The binder, a nanobody, covers a largely helical surface of ribonuclease VapC from Nitrospirillum amazonense, where hydrophobic side chains lie among glutamines and bordering loops. However plausible they seem, all structures and binding effects here are computed, not measured.

Target sequence: MLTARRLYVDANIIIYFFKAGGVLQQKAIEAFSYAQANRIPLITSELTVAECLFGPHKAGNQALVEGYRQLFHELGIFQLVPIKLQTIEAAARLGAHHQIKLMDALHVATAIEAGCDSLLTNDLKIRAGVDVQIIQFSGL

Starting nanobody: QVQLQESGGGLVQAGGSLRLSCAVSGIPLVYLIMYWYRQAPGKQRELVAIIDISSNTEYADSAKGRFTISRDNTKNTVYLQMDNLKPEDTAVYYCNAQLLITHYWGQGTQVTVSS

A model of the two together, with the target as the first chain:
């Protein structure tokens, strides 16, 4: 049960929704459906777009590339937030202080800047020190 | 833009068969729960068949044993095979796509079954 007011969604959960199939896809659909039904905005970042597109581009899979583009730009499921220099600098400070990988710190800093109270992830190593509740996808 | 286009309707004699198609554009079919509805003149729109993301199917009592919903993800198309048609099956048939809690509707295709 999601208890968020504004939910930041990391790339892996979006990937599960888009292509995983099976239980992971069903759980992602249930989480996003719950959020929509309860008017919880689903927030992610321009960094997430890059993470989703990288594998498909590497594999030369243009159908997947176009599918992710439609997901982010046309379907209205996620609010994409830009990555600003101020947010990048905050991520560096946050990551160094909490010993979080820089990529994860970028997501956390972006979630904070976007006013998210929660971050949905399947990464067991993400630890937010302040202002953002970490919601583990596996515990849903 | 997600768009749905039904086809395959027409005039058929009682006992005959038709295959309806619903072509989906704008999103891969694999993420959608797909429905067929129908609406006869002067009646409320009623559910006919459902196929979910895992290809599980459900049918209204009036359709069981005669209608089959199916999907072809490579053609991004959903089908309704209608066999042993009866005059009471005469209606406009609509496909509906569900992405999360959002529903998209096609324009419908007319099916007319004569005695």
């Amino acid at each position: 049960m999601l208890t968020a007011r504004r939910l930041y969604v990391d790339a892996n959960i979006i990937i599960y929704f888009f292509k995983a199939g099976g239980v992971l896809q069903q759980k992602a659909i249930e989480a996003f459906s719950y959020a929509q039904a309860n008017r919880i905005p689903l927030i992610t970042s321009e960094l997430t777009v890059a993470e989703c597109l990288f594998g498909p581009h590497k594999a030369g899979n243009q159908a997947l590339v176009e599918g992710y583009r439609q997901l982010f730009h046309e379907l209205g499921i996620f609010q994409l937030v830009p990555i600003k220099l101020q947010t990048i600098e905050a991520a560096a400070r946050l990551g160094a202080h909490h010993q979080i990988k820089l990529m994860d710190a970028l997501h956390v800093a972006t979630a904070i800047e976007a006013g998210c109270d929660s971050l949905l992830t399947n990464d067991l190593k993400i630890r937010a020190g302040v202002d953002v509740q970490i919601i583990q996808f596996s515990g849903l | 833009q997600v768009q749905l286009q039904e086809s395959g309707g027409g005039l058929v004699q009682a006992g005959g068969s038709l295959r309806l198609s619903c072509a989906v554009s704008g999103i891969p079919l694999v993420y959608l729960i797909m429905y067929w509805y129908r609406q006869a003149p002067g009646k409320q729109r009623e559910l006919v068949a459902i196929i979910d993301i895992s290809s599980n199917t459900e049918y209204a009592d009036s359709a069981k044993g005669r209608f089959t919903i199916s999907r072809d993800n490579t053609k991004n198309t959903v089908y309704l095979q209608m066999d042993n048609l009866k005059p009471e099956d005469t209606a406009v048939y609509y496909c509906n796509a569900q992405l999360l809690i959002t529903h998209y509707w096609g324009q419908g295709t007319q099916v007319t079954v004569s005695s």

Nanobody numbering is sequential along the chain. Each trial changes the nanobody and is compared with the parent sequence, the best design up to that point.

## Trial 1

Problem: What's the predicted effect of I53L, L99F and L100I on binding?

Solution: Negative. In the parent sequence, CDR2's I53 meets target I29, while CDR3's L99 and L100 cover a hydrophobic patch including target F17, F32, L75 and I77. The variant cannot be placed reliably, so staying hydrophobic appears insufficient.

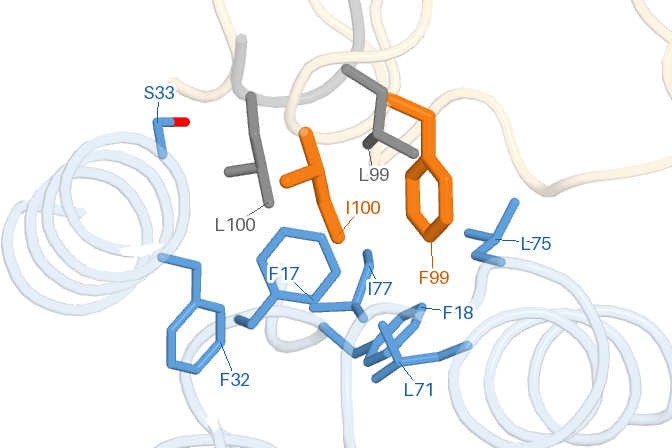
L100I and L99F near target F17, F32, L75 and I77, with old side chains gray, new ones orange and target residues blue. The close-ups each come from a single predicted structure, whose polar contacts are dashed; some don't hold up in repeat predictions, and the text doesn't count them.

## Trial 2

Problem: How does the combination G26L, S54G and I101L look for binding?

Solution: Poor; predicted binding deteriorates. Originally, G26 skims target Q70 and L75, S54 hydrogen-bonds to target Q26, and I101 lies against target S33 and Q36. Glycine cannot keep a side-chain bond, but without a dependable model the cause stays open.

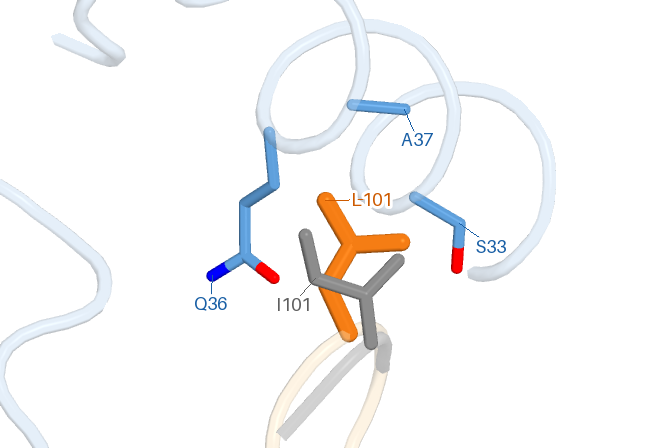
I101L, overlaid on the parent's pose, beside target S33, Q36 and A37.

## Trial 3

Problem: What verdict describes the predicted binding consequence of V30I, Y31L and I101L?

Solution: Improvement. In CDR1, L31 gives up tyrosine's hydrogen bond to the target's F18 backbone but contacts both F17 and F18, which I30 also brushes. L101 keeps its backbone bond to target Q36 and extends to A37. Broader nonpolar contact may explain the gain, and all three changes enter the parent sequence.

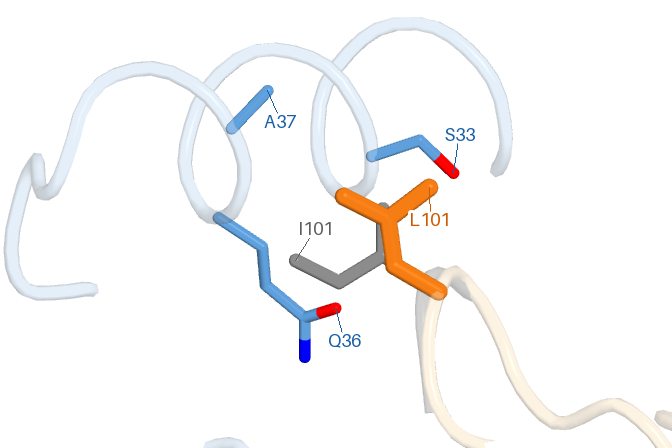
I101L beside target S33, Q36 and A37.

## Trial 4

Problem: What's the expected effect of I53S on binding?

Solution: Positive. I53 now only grazes target Q25 and I29, whereas serine hydrogen-bonds to Q25. Binder I30 also gains contact with target A20 and a backbone bond to Q25. A small polar group seems to suit this glutamine, and S53 is kept.

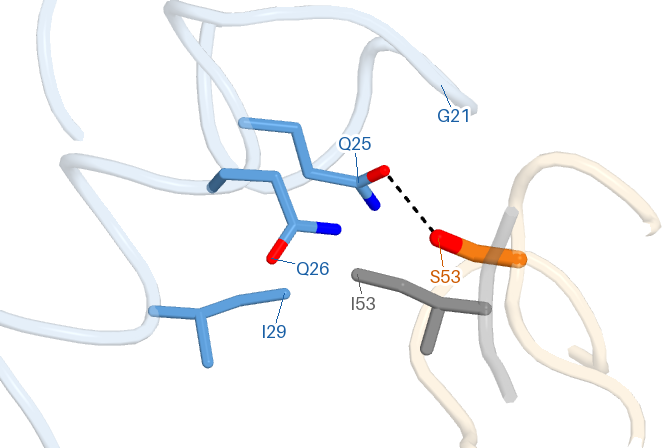
I53S among target G21, Q25, Q26 and I29.

## Trial 5

Problem: How does I27T look for binding?

Solution: Very poor; predicted binding drops sharply. CDR1's I27 rests on target L75 and bonds through its backbone to target Q70. The smaller, more polar threonine merely brushes Q70. The nanobody moves, losing I30's contacts with target A20 and Q25 and L31's with target F17.

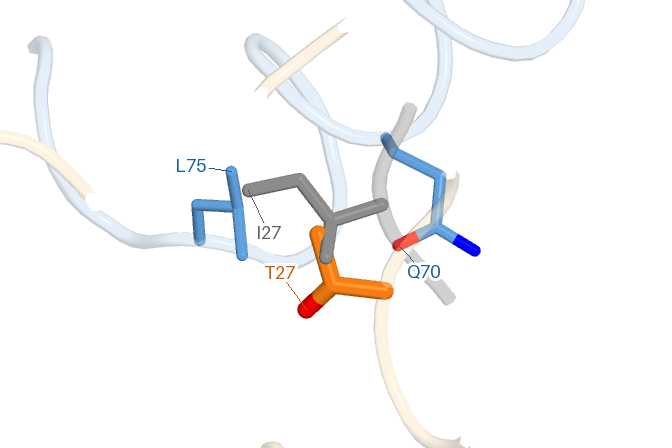
I27T beside target Q70 and L75.

## Trial 6

Problem: What is the predicted binding consequence of G26L, I27V and L101F?

Solution: Steep decline. The changes enlarge a glycine close to target Q70, shorten the side chain on target L75, and put a ring beside target Q36 and A37. Any could spoil the fit, and no trustworthy structure separates them.

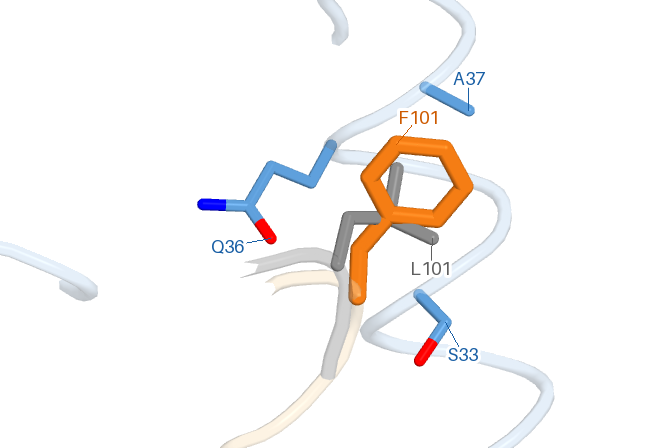
L101F beside target S33, Q36 and A37.

## Trial 7

Problem: What's the modelled effect of P28N, S53N and Q98R on binding?

Solution: Strongly negative. N28 trades proline's contact with target G67 for hydrogen bonds to target Q70. N53 still bonds to target Q25, and R98 grazes target I29 and S33, where glutamine made no lasting contact. The nanobody repositions, and I30 and L31 lose target A20, Q25 and F17, which the new bonds apparently cannot offset.

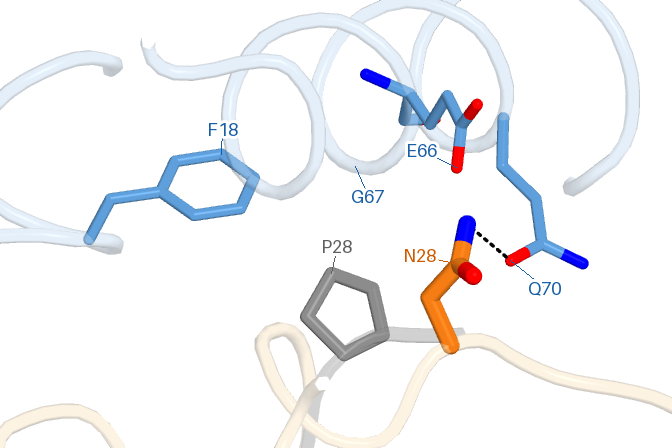
P28N among target F18, E66, G67 and Q70.

## Trial 8

Problem: How does the combination G26D, I27F and L100F look for binding?

Solution: Very poor; computed binding deteriorates greatly. D26 takes over the backbone bond to target Q70, and F27 leaves target L75 for G67 and Q70. F100 reaches target F18 but loses I29 and Q36. The rings may displace the nanobody, whose I30 separates from target F18, A20 and Q25.

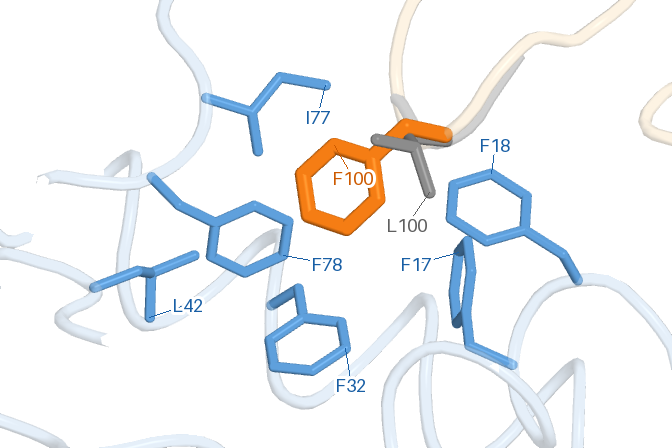
L100F near target F17, F18, F32 and I77, with the old binder overlaid on the new pose.

## Trial 9

Problem: What is the expected binding consequence of L99V?

Solution: Steep decline. L99 sits against target I77, while the shorter valine hardly reaches I77 or F17. Binder I30 and S53 also lose their bonds to target Q25, suggesting that leucine's length helps seat the whole nanobody.

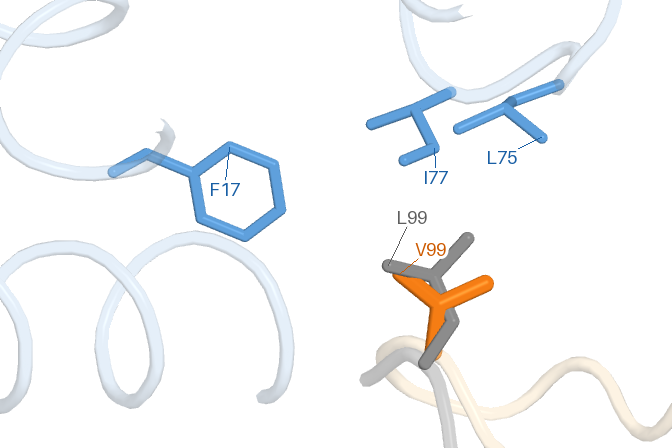
L99V beside target F17, L75 and I77.

## Trial 10

Problem: What's the predicted effect of I30F, L31M and L100Q on binding?

Solution: Strongly negative. The replaced residues cover target F17, F18, A20 and F32, and the variant finds no convincing placement. Polar glutamine seems ill suited to L100's hydrophobic surroundings, though the other changes may contribute.

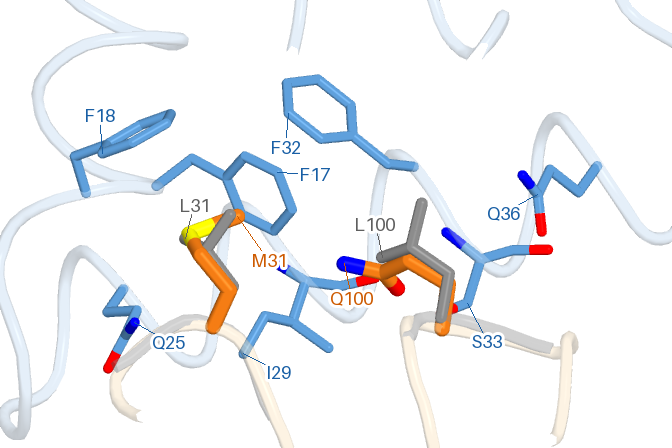
L100Q and L31M, overlaid on the parent's pose, near target F17, F18, I29 and F32.

## Trial 11

Problem: How does I27W look for binding?

Solution: Very poor; predicted binding falls steeply. Isoleucine fits beside target Q70 and L75, but tryptophan yields no reliable complex. Its double ring is probably too large for that space.

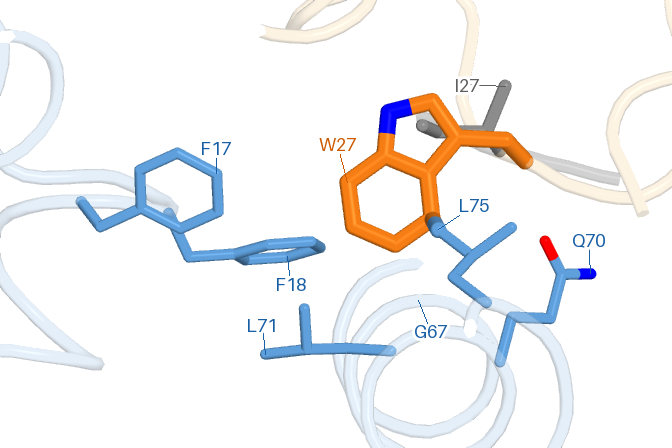
I27W among target F17, F18, Q70, L71 and L75.

## Trial 12

Problem: What is the predicted binding consequence of I27T, L32N and S54G?

Solution: Improvement. T27 stays on target L75, though without isoleucine's backbone bond to target Q70. Neither L32 nor N32 holds a target contact, and G54 skims target G21 much as serine did. Since I27T alone fared badly, one or both companions seem to compensate, in a way the contacts do not explain. All three join the parent sequence.

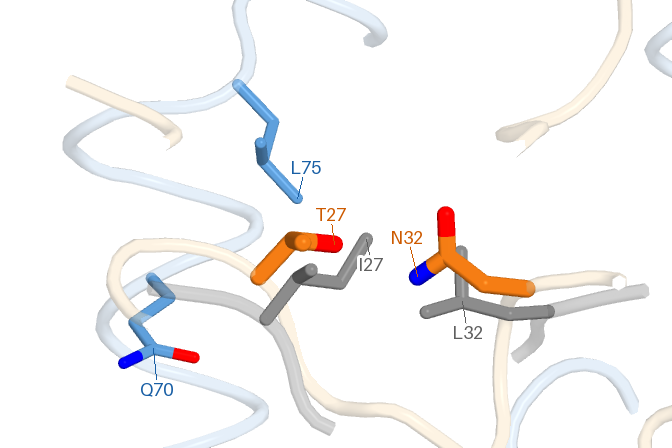
I27T and L32N, with target Q70 and L75.

## Trial 13

Problem: What's the computed effect of L101S on binding?

Solution: Negative. Serine keeps the backbone bond to target Q36 and adds a side-chain bond, but gives up leucine's snug fit against target S33, Q36 and A37. Covering this helix appears to matter more than extra hydrogen bonding.

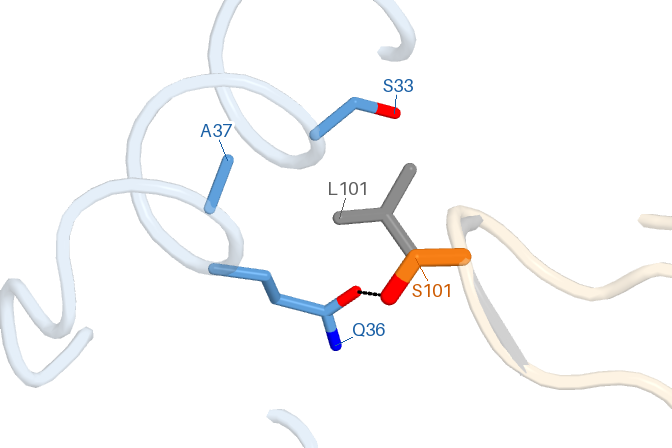
L101S beside target S33, Q36 and A37.

## Trial 14

Problem: How does the combination P28I, L31A and L99F look for binding?

Solution: Very poor; expected binding deteriorates sharply. The changes remove a rigid proline from target G67 and Q70, trim the leucine on target F17 and F18, and enlarge the one on target L75 and I77. The resulting structure is too uncertain to single out a cause.

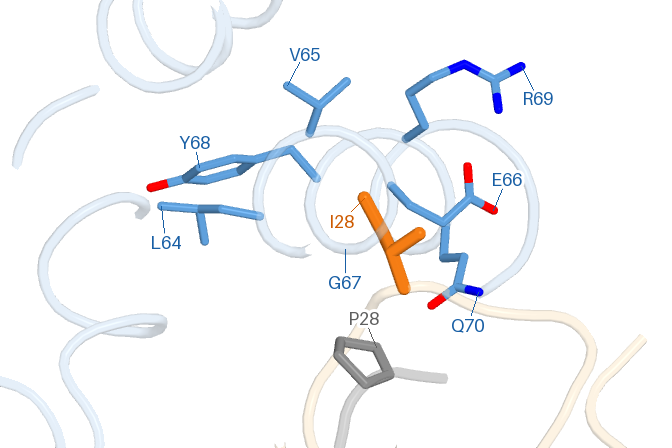
P28I, overlaid on the parent's pose, along target L64 to Q70.

## Trial 15

Problem: What is the modelled binding consequence of L100R?

Solution: Steep decline. L100 nestles among target F17, I29, F32, Q36 and I77, and with arginine no credible arrangement emerges. Burying a long, charged side chain in this mostly nonpolar site is probably costly.

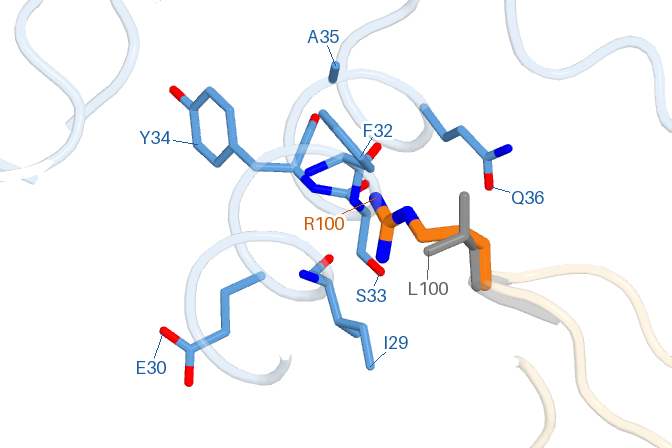
L100R, overlaid on the parent's pose, near target I29, F32, S33 and Q36.

## Trial 16

Problem: What's the predicted effect of I30F on binding?

Solution: Strongly negative. I30 contacts target F18 and A20 while its backbone bonds to target Q25. Phenylalanine retains only F18, perhaps because its ring holds the loop away from the others.

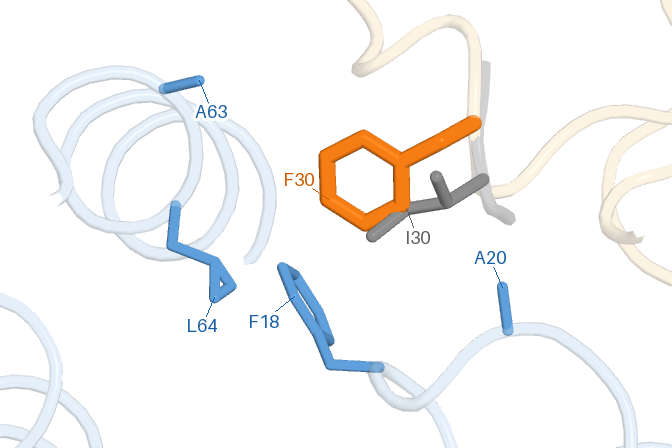
I30F among target F18, A20, A63 and L64.

## Trial 17

Problem: How does I30W look for binding?

Solution: Poor; predicted binding deteriorates. Tryptophan keeps target F18 and A20, reaches L64 and hydrogen-bonds to the F18 backbone, which may explain why it costs less than phenylalanine. Both rings, however, forfeit the backbone bond to target Q25.

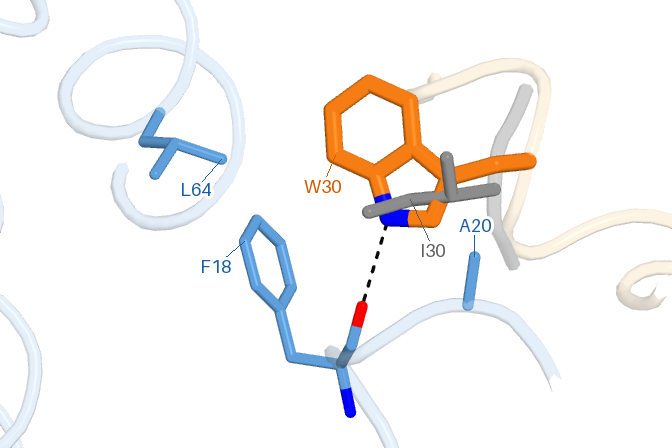
I30W beside target F18, A20 and L64.

## What this target wants

The best design comes from trial 12 and is predicted to bind far better than the start, with a confidently modelled interface. It carries I27T, V30I, Y31L, L32N, I53S, S54G and I101L.

Final nanobody: QVQLQESGGGLVQAGGSLRLSCAVSGTPLILNIMYWYRQAPGKQRELVAIIDSGSNTEYADSAKGRFTISRDNTKNTVYLQMDNLKPEDTAVYYCNAQLLLTHYWGQGTQVTVSS

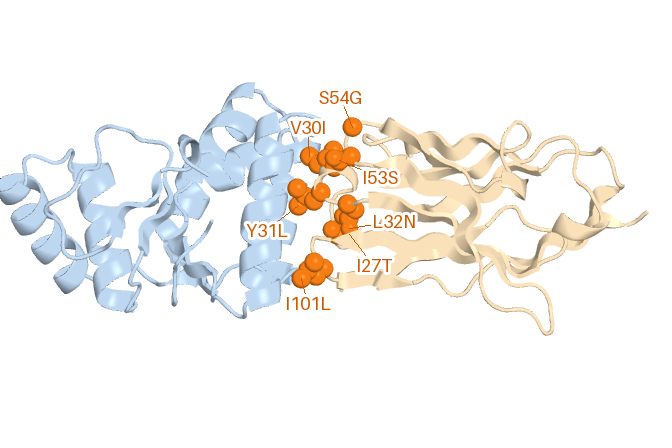
The whole final complex, with the target pale blue, the binder pale orange and side chains that differ from the start as orange spheres.

The predictions favor leucines across CDR3: L99 on target L75 and I77, L100 among target F17, I29 and F32, and L101 against target S33, Q36 and A37. In CDR1 they favor aliphatic I30 and L31 around target F18, with P28 retained beside target G67 and Q70. Target Q25 supplies a polar anchor, bonding to the binder's I30 backbone and small S53 side chain. Position 27 suits a compact residue on target L75, with threonine favored only alongside N32 and G54.

The predictions discourage aromatic rings at binder positions 27 and 30, shortening L99, putting a charge at 100, and trading L101's nonpolar contact for a hydrogen bond.